Q: Let's start with the molecules. The target is a LexA family transcriptional regulator from Enterobacterales, possibly just one domain of it. The binder is a nanobody, numbered straight along its chain.
Target: MGFPSPAADYTEKPISLDALCIHKPHATYFMRAGQAYLRAGIQKGATLVVDASVKPFDGSIVIVALGGEFVVKRLRLHPAPALLPLDYAGTPVPIDLDDMDENNATRIFGVMTYCVNDMRTAEFDDTPYGIDS
Starting nanobody: QVQLQESGGGLVQPGGSLRLSCIASGRTSSIFAVGWFRQVPGKERTFVSGINFIIDRTYYVNSVKGRFTISRDRAKNTVYLQMNSLKPEDTAVYYCAALASYSDEFYWGQGTQVTVSS

Folding the sequences together gives this model.
């Protein structure tokens, strides 16, 4: 009696990025990162997977209508609800999750679940320590 | 790659109604959300209402809830903003904007003027 080949198991179910990343096709859509958010691990031009059915949670990356545009922000729920920049320390922008006024209404269009970077063109924050001028 | 054109603005008396249209052309199948924004001269543009096409979720700021209704006609690639019970403070240039898959920019229309005065 022979042993099953480990390679045979892998060839029966090909890996697909759609299968890995898209669990709710009707609520999932894609965006392209227009800029890098390097401390969040997002390269410029990355494909962003967004799911409108995911309930926003503390620390989630959300697409929101804020001010005069759609923006990508990090959600903070504690000590109070706020939106933060993704990749630097910035002033939190308070939000009201009950969506009760024009300046503070929550307008979350989805939660970012995955990011696919094209590493052939990756940018790095590689400022060397102790550079001689 | 996506072009947006607003129409339906005009002059209306307080308490009146207007219906704005945002017509999309080009690669419209990539659009998953549309928002309406407005701008008063000398002030920053602010969000008014939005719609997510995938799950048909709509959004409104408090100042327009109950007066404005956003909707879409899938066959015409058009998003509407029905504006009822208009007030002088609704006077602004109204812009539509689209979020689209595989794009590194948001798409904007050129705007349509809404003026509410006697």
């Amino acid at each position: 009696m022979g042993f099953p080949s480990p390679a045979a198991d892998y060839t029966e179910k090909p890996i697909s990025l759609d299968a890995l990343c898209i669990h709710k096709p009707h609520a999932t859509y894609f965006m392209r990162a227009g800029q890098a958010y390097l401390r969040a691990g997002i390269q410029k031009g990355a494909t962003l997977v967004v799911d409108a059915s995911v309930k926003p949670f503390d620390g989630s990356i959300v697409i929101v209508a804020l001010g005069g545009e759609f923006v990508v922000k990090r959600l903070r729920l504690h000590p109070a609800p706020a939106l933060l920049p993704l990749d630097y320390a910035g002033t939190p922008v308070p939000i009201d999750l009950d969506d009760m006024d024009e300046n503070n209404a929550t307008r979350i269009f989805g939660v970012m679940t995955y990011c696919v970077n094209d590493m052939r063109t990756a940018e790095f924050d590689d400022t060397p320590y102790g550079i001689d001028s | 790659q996506v072009q947006l054109q607003e129409s339906g603005g005009g002059l209306v008396q307080p308490g009146g109604s207007l219906r704005l249209s945002c017509i999309a052309s080009g690669r419209t199948s990539s659009i998953f959300a549309v928002g309406w924004f407005r701008q008063v001269p000398g002030k920053e543009r602010t969000f008014v209402s939005g719609i997510n096409f995938i799950i048909d979720r709509t959004y409104y700021v408090n100042s327009v809830k109950g007066r404005f209704t956003i909707s879409r006609d899938r066959a015409k690639n058009t998003v509407y903003l029905q504006m009822n019970s208009l007030k002088p403070e609704d006077t602004a240039v109204y812009y539509c904007a689209a979020l689209a898959s595989y794009s590194d920019e948001f798409y904007w229309g050129q705007g349509t003027q809404v003026t509410v005065s006697s």
How does the starting design sit?

A: It lies against strands and loops of the target, using all three binding loops (CDRs) and part of its framework. In CDR1, F32 rests on the target's Y29 and A33 on F109. In CDR2, I54 covers H26, A27 and Y29, while the side chains of N52 and Y59 hydrogen-bond to the backbone of F109 and I108. In CDR3, L99 and F106 both meet F70, and Y102 lies on F30. Framework residues F37, R45, F47 and W108 line the edge around G67 to F70. The structures, and every gain, loss or lack of change described here, are computational estimates, not measurements.

Q: The first mutant is F32L/R57L. F32 sits in CDR1 against the target's Y29; R57, in CDR2, has no steady contact. What happens?

A: The mutant is much less likely to bind, by the model, so the starting design remains the incumbent. No reliable placement emerges, so there are no new contacts to read. Leucine is greasy but lacks phenylalanine's aromatic ring, which may matter beside Y29. With R57L present too, the loss can't be pinned on either mutation.

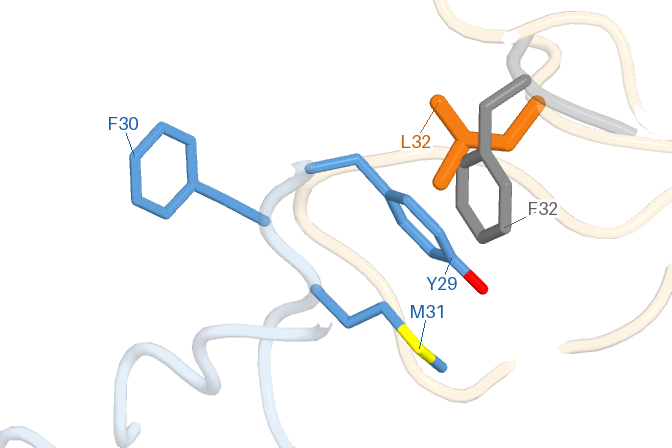
Close-up of F32L near target residues Y29, F30 and M31, with the old side chain in gray, the new one in orange and the target in blue. The close-ups each come from a single predicted structure, whose polar contacts are dashed; only those that persist from model to model count as bonds in the text.

Q: Next is Y102H/F106W, both in CDR3. Y102 lies on the target's F30 and F106 on F70. How does the pair fare?

A: Predicted binding is reduced, and the incumbent stays. Yet the contacts look respectable: H102 still touches F30 and adds a backbone-to-backbone hydrogen bond with it, and W106 still covers F70. Nothing in them accounts for the drop, and the mutations weren't separated.

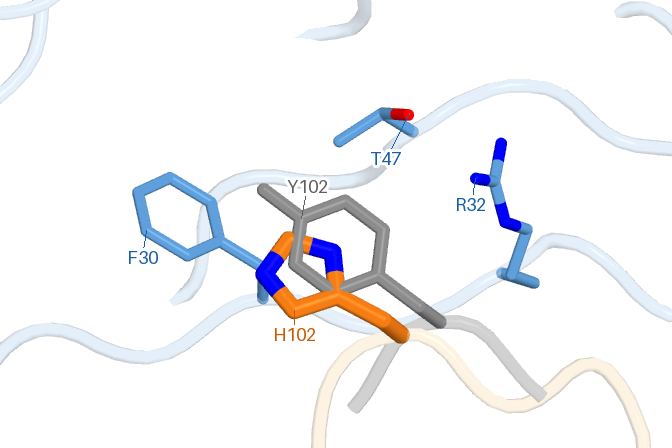
Close-up of Y102H with target residues F30, R32 and T47.

Q: Now a single mutation, L99F. L99 is in CDR3, resting on the target's F70. Does a larger aromatic side chain help?

A: Not in this design: it is expected to reduce affinity strongly, and L99 is kept. The model can't place the mutant with any confidence. The extra bulk may not fit while the neighbors stay as they are, though without a trusted pose that is only an inference.

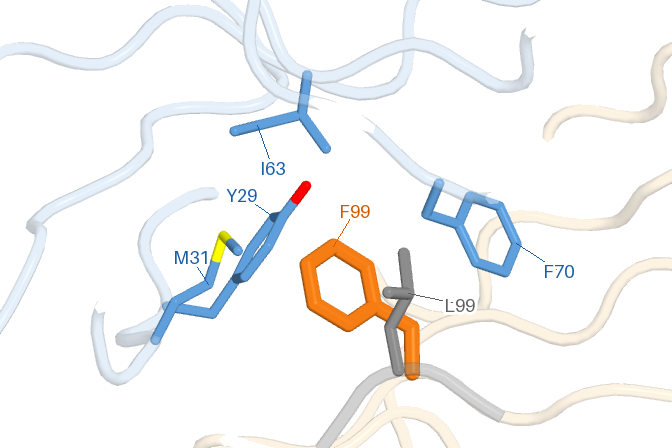
Close-up of L99F with target residues Y29, M31, I63 and F70.

Q: What about L99K/Y102S? It alters the same leucine, against F70, along with the tyrosine on F30.

A: This mutant is far inferior by the score, and the incumbent is unchanged. Again there is no dependable pose. Lysine puts a positive charge where a greasy side chain met an aromatic one, a likely handicap, while serine gives up the tyrosine's ring. Their shares of the loss are unknown.

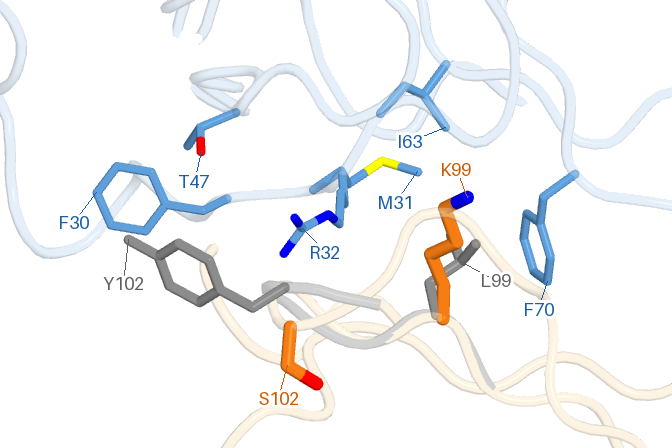
Close-up of L99K/Y102S, laid onto the earlier design's pose, with target residues F30, M31, R32, T47, I63 and F70.

Q: Then I54P/F106N. I54, in CDR2, covers the target's H26, A27 and Y29; F106, in CDR3, covers F70.

A: Predicted binding is improved, and this mutant becomes the incumbent. P54 keeps A27 and Y29, gives up H26 and picks up A52. N106 stays against F70, and its side chain now hydrogen-bonds to that residue's backbone. Elsewhere, F32 gains I63 and Y59 gains A105 and I108, while F47 loses R107. The new polar bond is a plausible contributor, but the two mutations arrived together and share the credit.

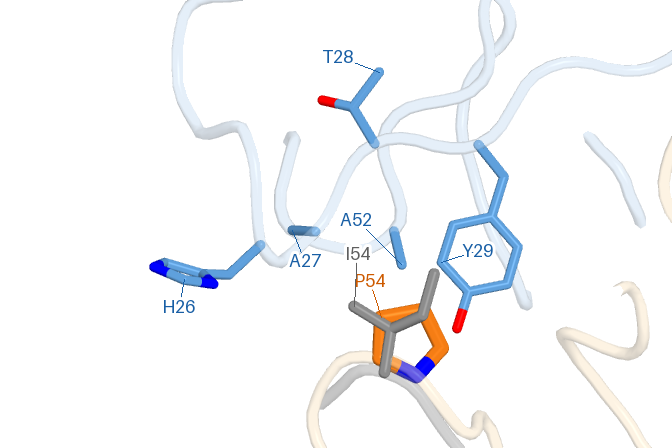
Close-up of I54P with target residues H26, A27, T28, Y29 and A52.

Q: With P54 and N106 in place, F32 now touches both Y29 and I63. The next mutant is F32M/S103T, where S103, in CDR3, lightly grazes M31 and R32.

A: It is less likely to bind, by the model, and is dropped. M32 holds Y29 and reaches M31 but loses I63. T103 grazes the same two residues as the serine did, and framework W108 gains G68. Methionine is greasy but not aromatic, which may again be the weakness, although S103T can't be excluded as a cause.

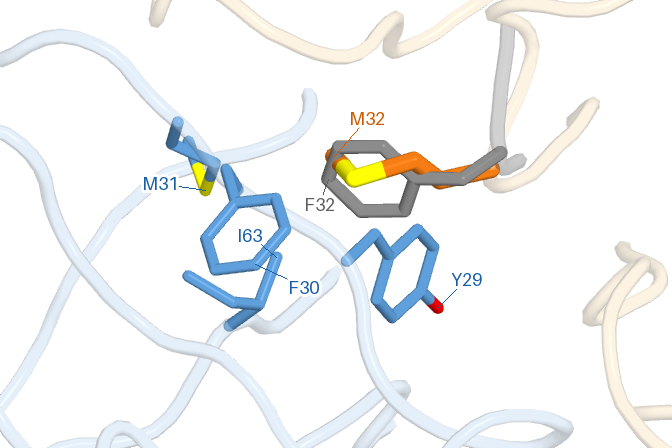
Close-up of F32M with target residues Y29, F30, M31 and I63.

Q: Consider I31D/F32K, two neighbors in CDR1. I31 only brushes the target's Y29; F32 covers Y29 and I63.

A: A large predicted loss, so the incumbent holds. D31 has no lasting contact, K32 keeps Y29 but not I63, and Y59 drops A105. Both mutations swap a greasy side chain for a charged one beside a largely nonpolar surface, which probably costs binding. Which one costs more is unresolved.

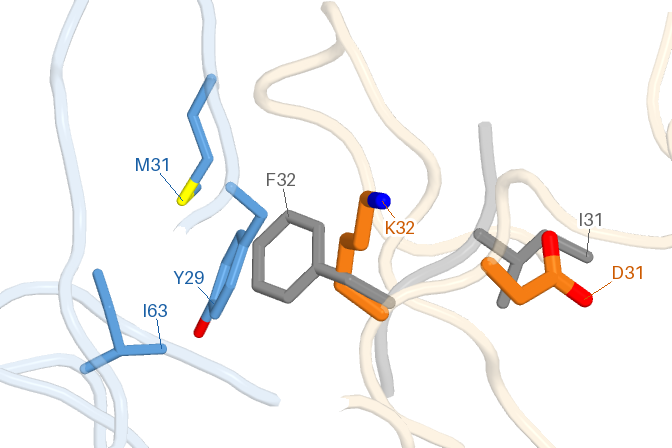
Close-up of I31D/F32K with target residues Y29, M31 and I63.

Q: Y102K comes alone. In the incumbent, this CDR3 tyrosine makes only light contact with the target's F30, M31 and R32.

A: The mutant is superior by the score and is carried forward. K102 itself does little, glancing off R32 and G34. Elsewhere N52 packs against F109 and Y59 against R107. These contacts don't really explain the gain, especially as lysine and R32 are both positively charged. What the result does suggest is that tyrosine's ring isn't essential here.

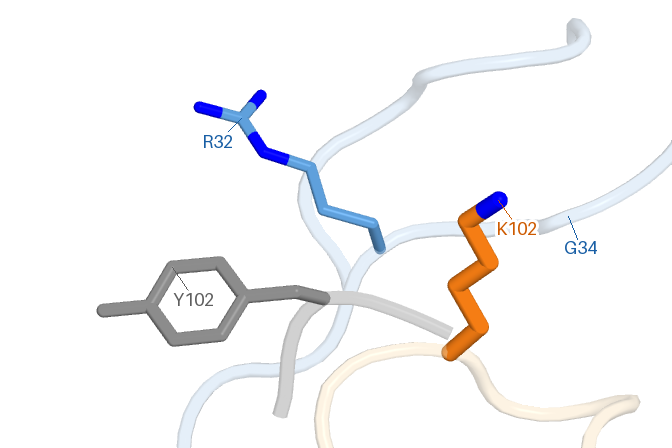
Close-up of Y102K, with the old binder laid onto the new pose, and target residues R32 and G34.

Q: Next, S30I/I55G. S30, in CDR1, offers a backbone hydrogen bond to the target's Y29; I55, in CDR2, packs against A27 and A52.

A: This pair is expected to reduce affinity greatly, and the incumbent stands. I30 has no steady contact. G55 forms a backbone-to-backbone hydrogen bond with H26 but has no side chain to cover the two alanines. I31 loses its backbone bond to Y29, and F32 loses V50 and F109, while R45 gains a backbone bond with G68. Missing greasy cover at 55 may contribute, but S30I confounds the reading.

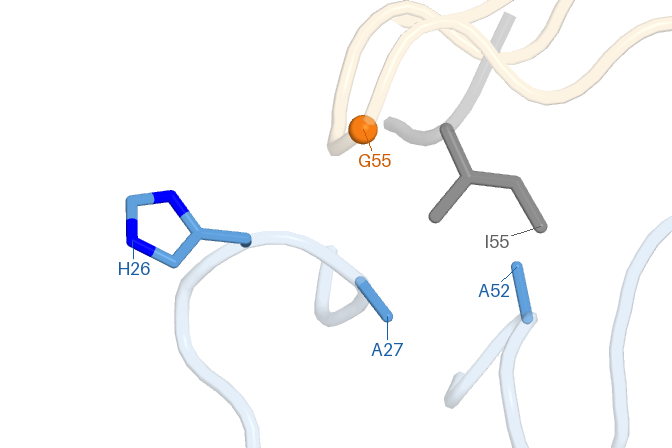
Close-up of I55G with target residues H26, A27 and A52.

Q: F32 now reaches Y29, M31, V50, I63 and F109 on the target. What does F32Y/K102G do, given that K102 only skims R32 and G34?

A: It is much less likely to bind, by the model, and goes no further. Y32 keeps Y29 alone of those five partners. G102 gains a backbone-to-backbone hydrogen bond with F30, but I31 loses its bond to Y29, A33 loses F70 and L99 loses M31. Tyrosine is aromatic too, so a ring isn't sufficient; its polar hydroxyl may sit poorly among greasy neighbors. K102G may also share the blame.

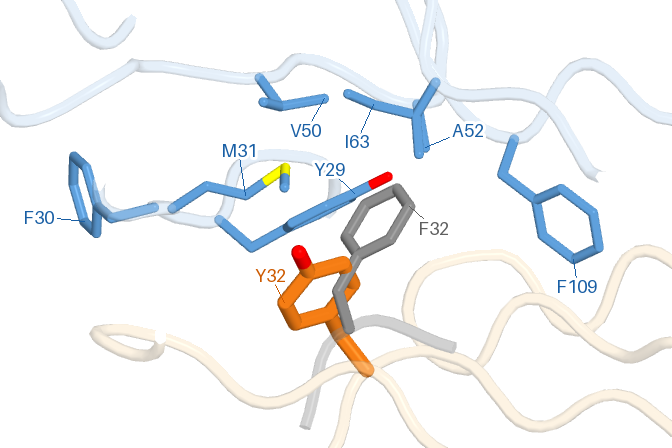
Close-up of F32Y with target residues Y29, F30, M31, V50, A52, I63 and F109.

Q: G50A is a tiny change in CDR2, where G50 lightly touches the target's F109. Is it harmless?

A: No, the predicted loss is large, and G50 stays. A50 actually packs against F70 and F109, but A33 and N52 both lose their packing on F109. Even one added methyl group may crowd this spot, and here no second mutation clouds the result.

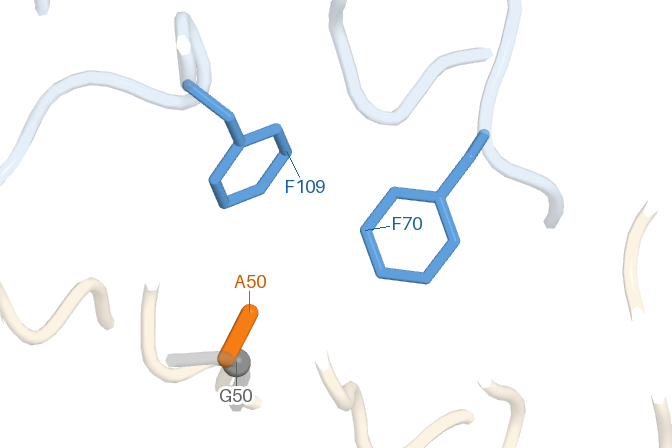
Close-up of G50A with target residues F70 and F109.

Q: Its neighbor I51 also only brushes F109. What about I51F?

A: Predicted binding falls, though less severely than with G50A, and the incumbent is kept. F51 touches F109 as lightly as isoleucine did. A97 gains F70, while I31 loses its backbone bond to Y29 and F32 loses V50 and I63. The larger ring may disturb its surroundings without earning a better contact of its own.

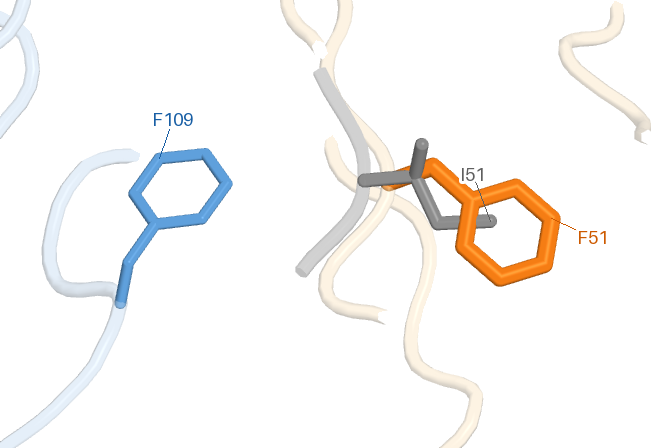
Close-up of I51F with target residue F109.

Q: Now G35E/N52I. G35, in CDR1, lightly touches the target's F70; N52, in CDR2, packs on F109 and its side chain hydrogen-bonds to that residue's backbone.

A: The mutant is far inferior by the score and is set aside. The model offers no trustworthy pose. Isoleucine can't replace the asparagine side chain's hydrogen bond, and glutamate brings both bulk and charge to a glycine position. Either could be damaging; the pair doesn't say which.

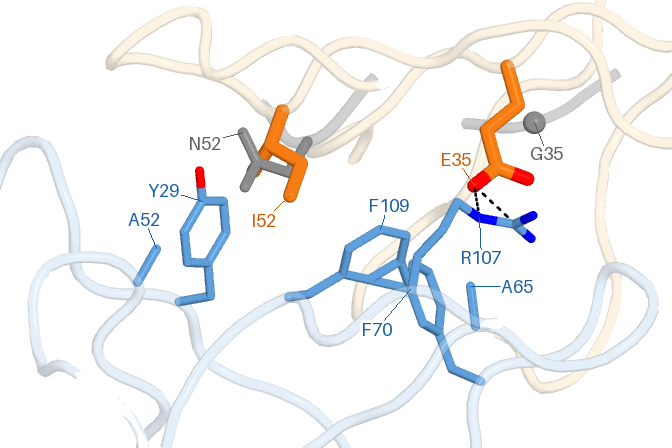
Close-up of G35E/N52I with target residues Y29, A52, A65, F70, R107 and F109.

Q: Phenylalanine returns at position 99 in L99F/S103I. In the incumbent, L99 packs on the target's M31, I63 and F70, and S103 pairs backbone to backbone with R32.

A: This time the mutant is expected to enhance affinity, and it becomes the incumbent. F99 keeps all three partners and adds V72. I103 keeps the backbone bond with R32 and now packs on M31, R32, A33, Y37, L48 and M112; A97 also gains F70. More greasy surface against a nonpolar patch is a reasonable explanation. L99F alone did badly in the starting design, but the background has changed as well as position 103, so S103I can't be named as the rescuer.

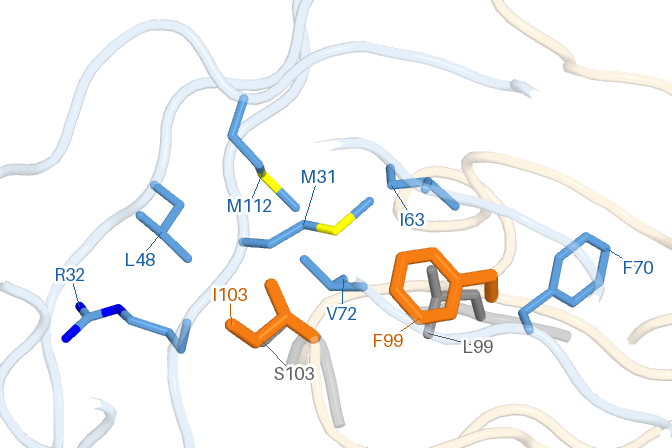
Close-up of L99F/S103I with target residues M31, R32, L48, I63, F70, V72 and M112.

Q: Then N52M/N106K. The side chain of N52 bonds to the backbone of F109, and that of N106 to the backbone of F70, which it also packs against.

A: A steep predicted loss, and both asparagines are retained. M52 packs on F70 and F109, and K106 forms a salt bridge with E69, but the binder shifts its pose. I31 loses its bond to Y29, and F32 trades V50 and A52 for F70. The new contacts may not repay the two lost side-chain hydrogen bonds, though the mutations can't be judged separately.

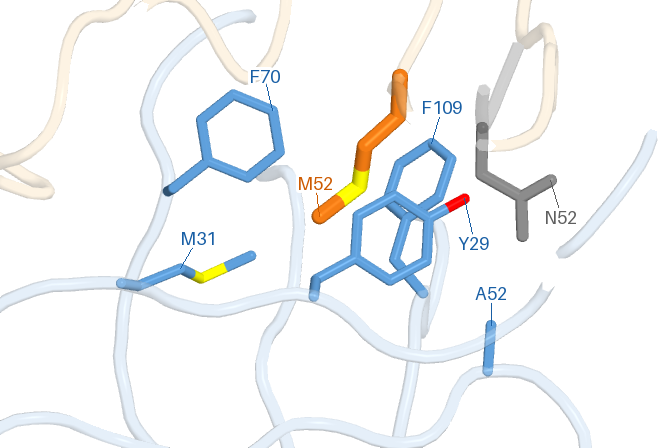
Close-up of N52M with target residues Y29, M31, A52, F70 and F109.

Q: What does F99W do, starting from a phenylalanine packed on M31, I63, F70 and V72?

A: Predicted binding is essentially unchanged, so the incumbent remains F99. W99 keeps those partners and adds V50 and M112, but I31 loses its bond to Y29 and F32 loses M31 and I63. The gains and losses may roughly cancel.

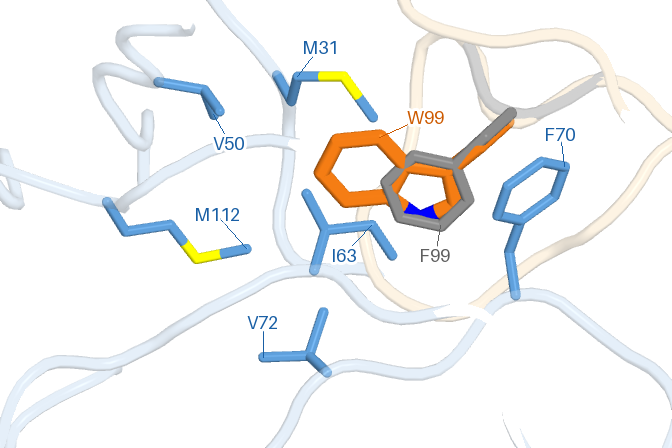
Close-up of F99W with target residues M31, V50, I63, F70, V72 and M112.

Q: Which design stands at the end?

A: The L99F/S103I mutant, which also carries I54P, F106N and Y102K. By the model it is far more likely to bind than the starting design.
Final nanobody: QVQLQESGGGLVQPGGSLRLSCIASGRTSSIFAVGWFRQVPGKERTFVSGINFPIDRTYYVNSVKGRFTISRDRAKNTVYLQMNSLKPEDTAVYYCAAFASKIDENYWGQGTQVTVSS

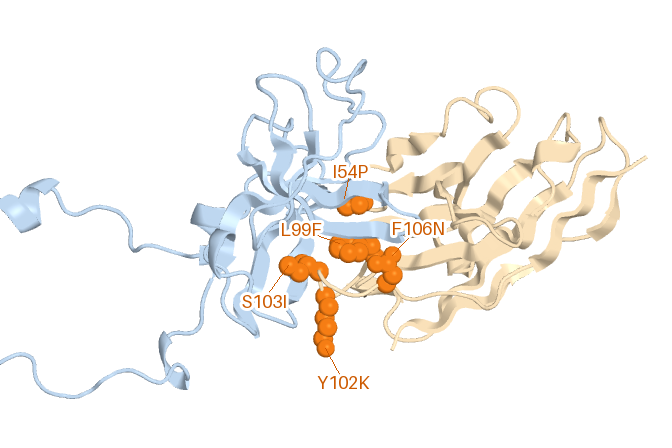
The whole final complex, with the target in pale blue, the binder in pale orange and the side chains that differ from the start as orange spheres.

Q: So what does this target want from a binder?

A: The predictions favor greasy side chains over its nonpolar patch, with hydrogen bonds at the margins. At 32, keep phenylalanine: leucine, methionine, lysine and tyrosine all accompanied losses, though always with a second mutation. At 99, a large aromatic suits the later design, where phenylalanine and tryptophan rank alike; phenylalanine alone failed in the starting design, and lysine failed alongside Y102S. At 103, isoleucine covers a broad patch, but its benefit is known only together with L99F.

Asparagine looks useful at 52 and 106, where its side chain bonds to the target's backbone; the replacements tried for these asparagines came in losing pairs. Proline at 54 is supported only jointly with N106. Position 102 needs no large contact, and lysine is favored over tyrosine there by a clean single mutation.

Avoid even a small addition at G50, and a larger ring at I51. Be wary of losing the greasy side chain at 55, of charge at 31, 32 or 35, and of judging a mutation by its new contacts alone: several mutants gained some and were still predicted to bind less well.